Side-chain replacements in a nanobody against the PrcB C-terminal domain

This site asks a binder to cover greasy and aromatic side chains while also satisfying the charges and backbone groups among them. It spans strands, helices and loops of the PrcB C-terminal domain from Giesbergeria anulus, and the binder is a 120-residue nanobody. All structures and outcomes here come from computation, not measurement.

Target: MQETYVIRSDGEWLVAWQKHEPPTYPKTDRPQIDFSKNMVVGLSLGSGSNGCYRLSIQRVVEEEEEVRVEYIHSMAQAGSICTQAIVALTDFVVVNKSEKRVTFSQIGS

Starting nanobody: EVQLVESGGGLVQPGGSLRLSCAASGFTFIGLYRAWFRQAPGKEREFVAESSYNGVTKYGASVVGRFTMSRDDSKNTVYLQMNSLRAEDTAVYYCAAKNFFHPGGPYPYWGQGTLVTVSS

Backbone model:
């Protein structure tokens, strides 16, 4: 299930971080973002079946009527060694603040 | 198009210093981790230094105390000041970048590298 995020406050960021924070050792503190100047955009496609699946935001383009977030969702090349662990397909980026609607578009295959 | 371009490599004597630069262009988002790696002939690529999205630096054990990483966000550029250079520092030096959300993950963006040779 696809979840999309347009985060314009630290409260919204806290909620998204609690759900999607990466599993690090030691745990990473929630990144501090200046929401007076910036916003966070992101998406989650749930889990990939192995470690070769990836999701990555490539570009964020501000246009006249919208901010368009472009992302790839792909699997590593054939012949790659992949872990058999389930991985989270989630990415977030920081951009300059905008009040425009935000759209998400998959690019490439 | 995202590009990372290293510069400042060259030939230097042991004990000498060099400053590398890495200029980034084409990124449409901010909050990047920036890093330096190196690869000597016949060896695996080695971590050298990293600056987190908020400027906190860390260093590989072989260079700590001798190398200093800094950033100038107004020029979208990071630097590696390399002091007290040794023959074992000879390598192609690469800069790399990644998004803030993946602190433990691999770096997807790489420069082409700049050669540093430390020799008498």

Numbering runs sequentially along each chain, not by an antibody scheme. Replacements and "positions" belong to the nanobody, and names such as V60 belong to the target. Each step starts from, and is compared with, the best design so far.

Step 1 changes T to I at position 28, in CDR1, and F to Y at position 101, in CDR3. The threonine hydrogen-bonds to the V60 backbone, and the phenylalanine lies among W17, H20, P22, T90, D91 and F92. The result is a large predicted loss. Isoleucine cannot make that bond, and tyrosine bonds to the H20 backbone but leaves W17. Either change could be responsible.

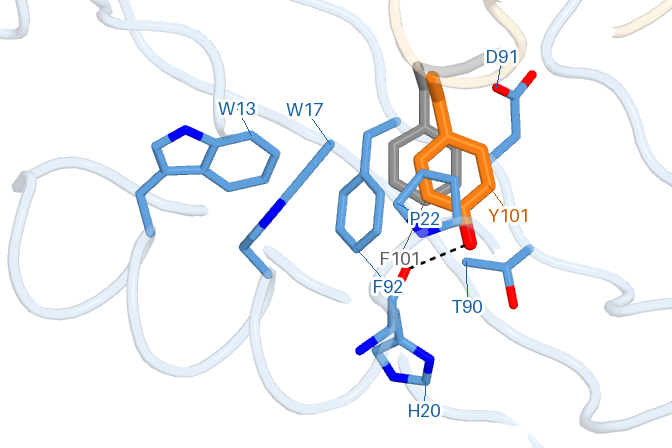
F to Y at position 101 near W17, H20 and F92, with the old side chain gray, the new one orange and target residues blue. Only one of the repeated predictions is pictured each time, with dashes for its possible hydrogen bonds; the text goes by what most predictions agree on, which may be fewer bonds.

Step 2 changes F to N at position 101, H to D at 102 and P to L at 103. Besides the ring's contacts, histidine bonds to D91 and proline rests on P22 and T28. Binding is predicted to weaken greatly. The pose shifts, asparagine keeps only D91 of the ring's partners while bonding to the L55 backbone, and leucine meets W17 and P22. Aspartate makes no lasting contact, perhaps repelled by D91.

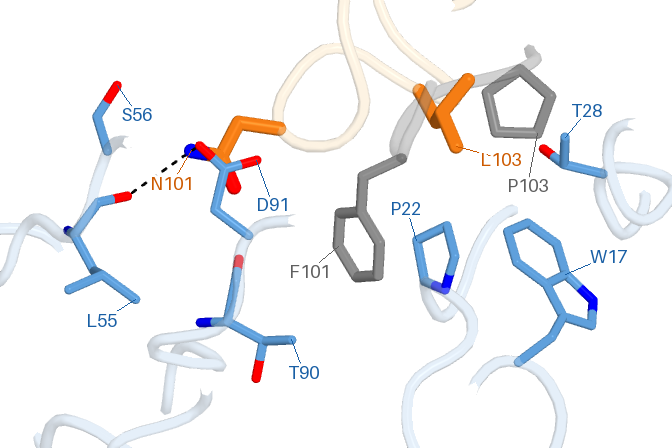
F to N at position 101 and P to L at 103 near W17, P22 and D91, with the old binder laid onto the new pose.

Step 3 changes P to I at position 103, against P22 and T28, and Y to P at 109, which grazes I57 and Q58. The pair is predicted to be very harmful. Isoleucine retains only T28, and the new proline has no stable partner. Moving a rigid proline may disturb CDR3's shape.

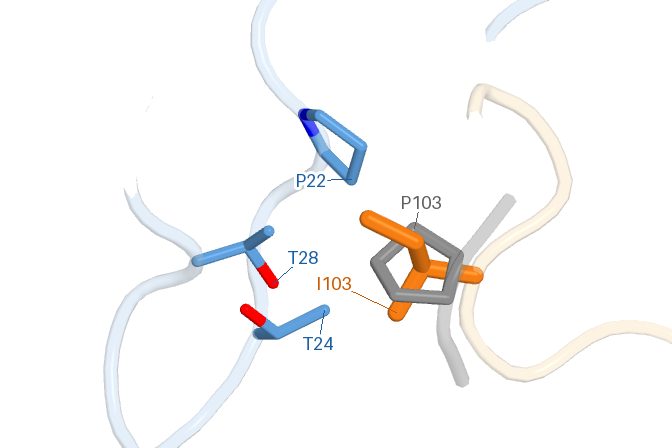
P to I at position 103 near P22, T24 and T28.

Step 4 changes F to V at position 29, N to A at 99 and F to R at 101. Position 29 touches V93, the asparagine bonds to D91 and the F92 backbone, and position 101 lies beside W17. A large predicted loss follows, with no reliable pose. Removing two rings and a hydrogen-bonding amide may leave too little anchorage.

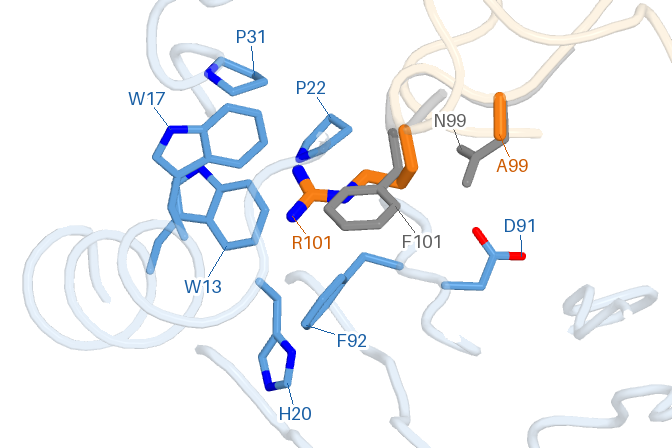
F to R at position 101 and N to A at 99 near W17, D91 and F92, laid onto the earlier design's pose.

Step 5 changes F to L at position 29, K to R at 98 and H to L at 102. The phenylalanine touches V93, the lysine has no lasting partner, and the histidine bonds to D91. This variant is predicted to bind far more weakly and cannot be placed confidently. Leucine cannot reproduce the D91 bond, which may contribute.

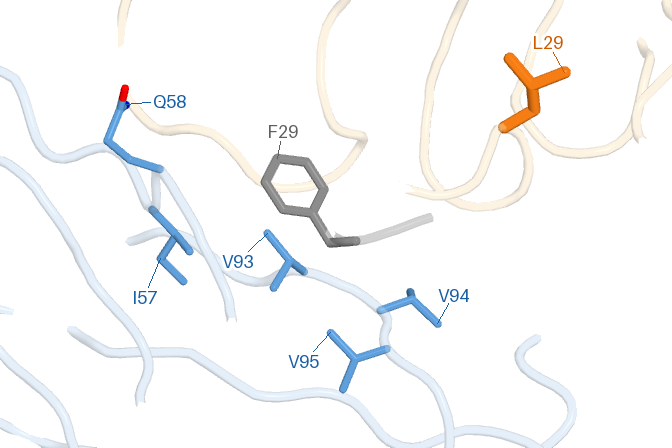
F to L at position 29 near V93 and V95, laid onto the earlier design's pose.

Step 6 changes F to A at position 29, against V93, and G to K at 31, which has no stable contact. This is a predicted gain, and both are carried forward. The pose shifts: alanine meets V60, and the isoleucine at position 30 moves from V94 to R59, V60 and V93. Lysine takes over the backbone hydrogen bond with V94, lies against it, and bonds to N38 and N96. Its long chain and polar tip plausibly suit a valine next to amides.

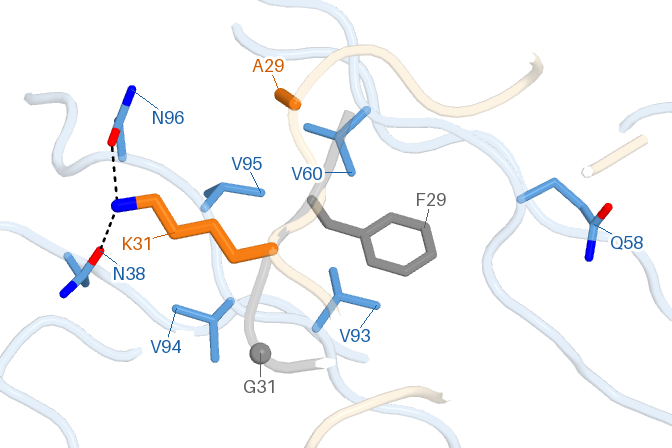
F to A at position 29 and G to K at 31 near N38, V60, V94 and N96.

Step 7 changes T to E at position 28, which touches R59 and bonds to the V60 backbone, and I to W at 30, against R59, V60 and V93. The predicted loss is large. Glutamate finds no steady partner, tryptophan trades R59 for I57 and Q58, and position 31 loses both amide bonds. The bulky ring may push CDR1 out of place.

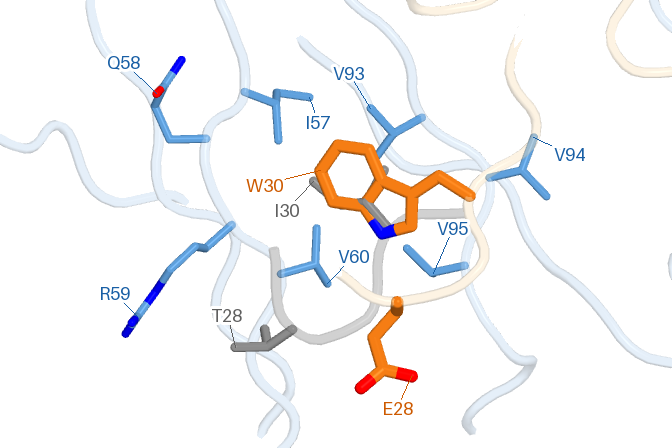
I to W at position 30 and T to E at 28 near Q58, R59, V60 and V93.

Step 8 changes N to S at position 99, bonded to D91 and the F92 backbone, and F to H at 101, now touching W13, W17, P22, T90, D91 and F92. These are predicted to weaken binding. Serine keeps only the D91 bond. Histidine bonds to the F92 backbone but touches just D91 and F92, probably being too small and polar to span the hollow.

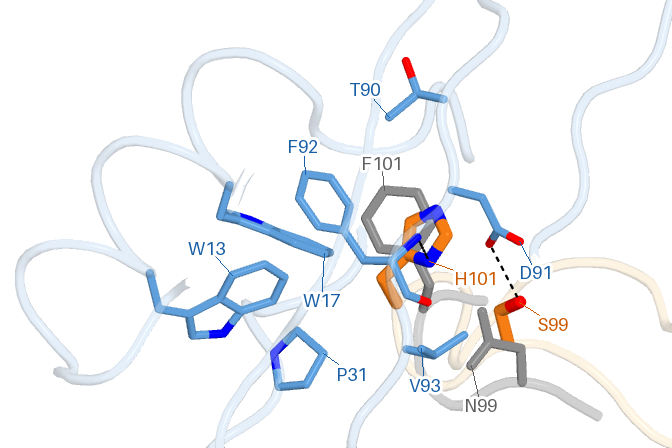
F to H at position 101 and N to S at 99 near W13, W17, D91 and F92.

Step 9 changes I to H at position 30, against R59, V60 and V93, and P to A at 103, against T28. The combination is predicted to be strongly harmful. Histidine keeps the same neighbours, alanine lets go, and position 99 swaps its F92 backbone bond for one to I57. A polar ring may suit the valines poorly, or CDR3 may miss its proline.

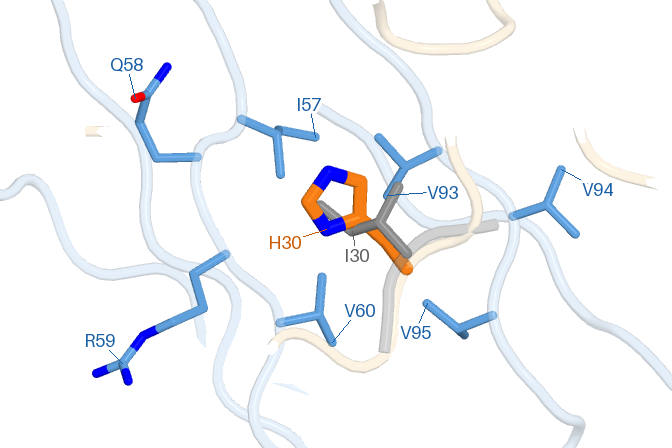
I to H at position 30 near R59, V60 and V93.

Step 10 changes F to L at position 27, A to S at 29 and Y to R at 53, in CDR2. The phenylalanine brushes Q58, the alanine touches V60, and the tyrosine lies on I33 and V94 and bonds to the Q32 backbone. Binding is predicted to weaken sharply, and no dependable pose emerges. Polar groups facing greasy surfaces are a possible cause.

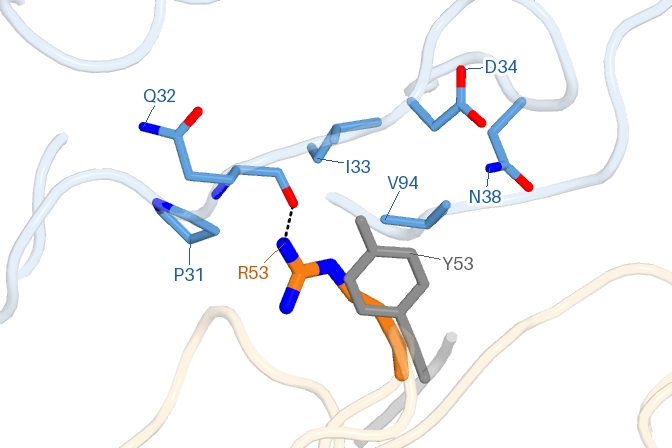
Y to R at position 53 near Q32, I33 and V94.

Step 11 changes T to I at position 28, A to L at 29 and K to L at 31. The old residues engage R59 and V60, V60 alone, and N38, V94 and N96, respectively. The design is predicted to bind more weakly. In a shifted pose, position 28 only skims V94, position 29 covers V60 and V93, and position 30 loses its partners. Position 31 still touches V94 but has no hydrogen bonds, suggesting that added grease does not replace them.

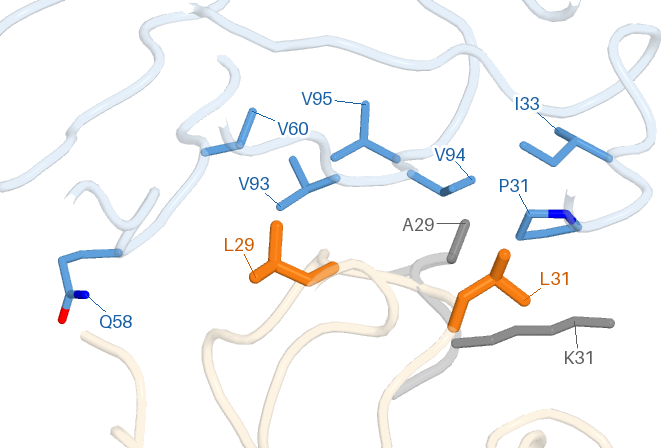
K to L at position 31 and A to L at 29 near V60, V93 and V94, with the old binder laid onto the new pose.

Step 12 changes A to L at position 29, against V60, and F to D at 100, enclosed by W13, P31, I33, V40, F92, V93 and V94. A large predicted loss results, without a trustworthy pose. Step 11 retained a pose with the same leucine, so a charge in this nonpolar pocket is the likelier cause.

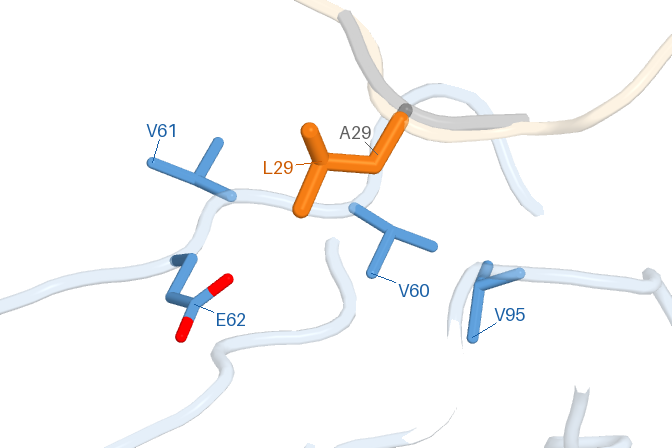
A to L at position 29 near V60 and V95.

Step 13 changes F to D at position 27, Y to L at 53 and F to W at 101. Position 27 brushes Q58, position 53 engages Q32, I33 and V94, and position 101 lies in its hollow by W13 and W17. The trio is predicted to strengthen binding and is kept. Aspartate forms a salt bridge with R59, while leucine retains only V94. Tryptophan keeps the old ring's partners, adds H20 and bonds to the T90 backbone. Charge pairing and a fuller hollow probably outweigh the lost bonds to Q32 and, from position 28, V60.

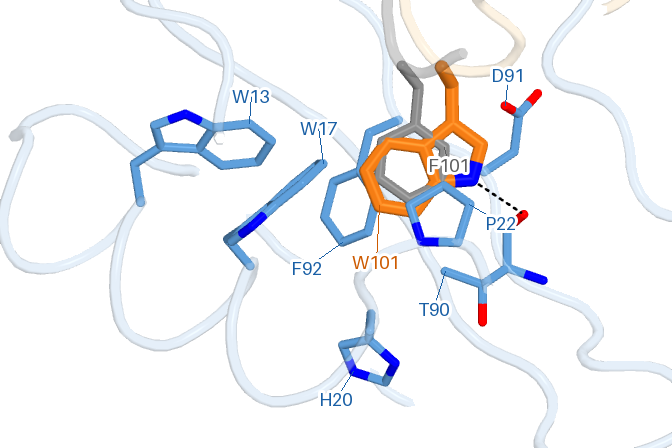
F to W at position 101 near W13, W17, H20 and T90.

Step 14 changes I to L at position 30, against R59, V60 and V93, and L to A at 53, against V94. This is predicted to be very harmful, leaving the pose uncertain. Isoleucine's branching may matter, or alanine may be too short to cover V94.

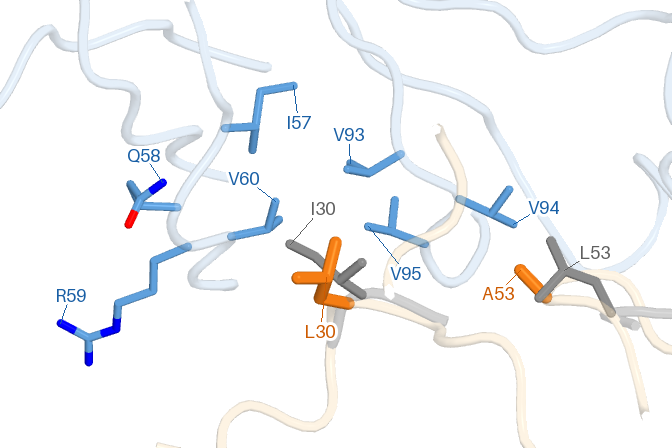
I to L at position 30 and L to A at 53 near V60, V93 and V94.

Step 15 changes L to F at position 53, against V94, and F to M at 100, among W13, P31, F92, V93 and V94. The variant is predicted to bind much more weakly. Both keep their partners, adding I33 and V40 respectively, though position 29 leaves V60 and position 99 loses its F92 bond. Flexible methionine may brace the pocket less well than a ring.

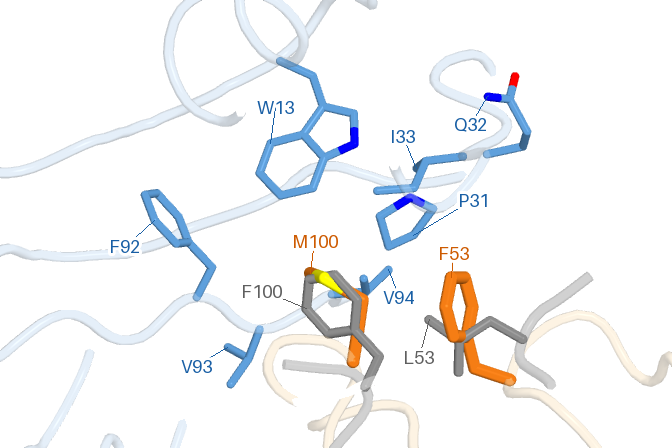
F to M at position 100 and L to F at 53 near W13, I33, F92 and V94.

Step 16 changes K to R at position 98 and G to S at 104, CDR3 residues with no lasting target contact. They are predicted to be helpful and are retained. Neither new residue engages the target, so contacts do not explain the result.

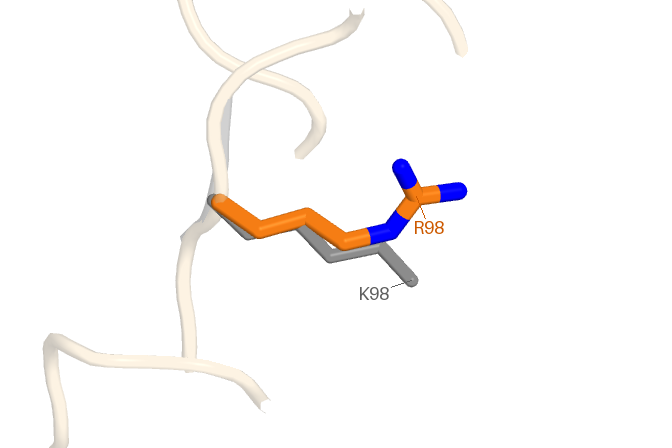
K to R at position 98, with no target residue close enough to draw.

Step 17 changes N to M at position 99, bonded to D91 and the F92 backbone, and W to H at 101, which spans the hollow from W13 to F92. The predicted loss is large. Methionine only touches V93. Histidine bonds to D91 and the F92 backbone but abandons W13 and W17, again suggesting that polar bonds cannot replace broad ring contact.

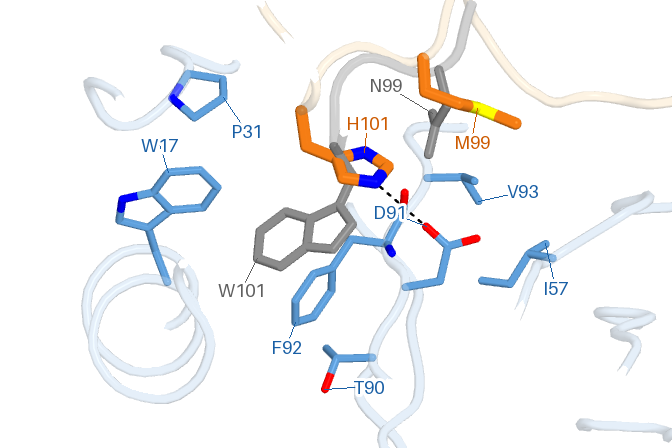
W to H at position 101 and N to M at 99 near W17, D91 and F92.

The best design overall comes from step 16 and combines the replacements of steps 6, 13 and 16. It is predicted to bind far more tightly than the starting nanobody, with a confidently modelled interface.

Final nanobody: EVQLVESGGGLVQPGGSLRLSCAASGDTAIKLYRAWFRQAPGKEREFVAESSLNGVTKYGASVVGRFTMSRDDSKNTVYLQMNSLRAEDTAVYYCAARNFWHPSGPYPYWGQGTLVTVSS

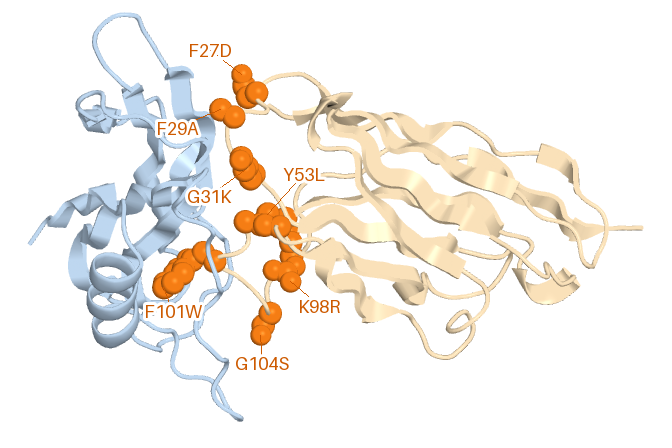
The whole final complex, with the target pale blue, the binder pale orange and side chains that differ from the start as orange spheres.

Every step changes several residues, so individual preferences remain inferences. The predictions favor two aromatic anchors in CDR3: phenylalanine at position 100 among W13, P31, F92, V93 and V94, and tryptophan at 101, reaching W17, H20 and the T90 backbone. Beside them, asparagine at 99 bonds to D91 and F92. In CDR1 they favor aspartate at 27 opposite R59, small alanine at 29 and isoleucine at 30 against V60, and lysine at 31 reaching past V94 to N38 and N96. Leucine at 53 also covers V94. They disfavor charged or small polar residues at the aromatic anchors, rings at position 30, purely greasy substitutes for the hydrogen-bonding residues at 31 and 99, and loss of the proline at 103.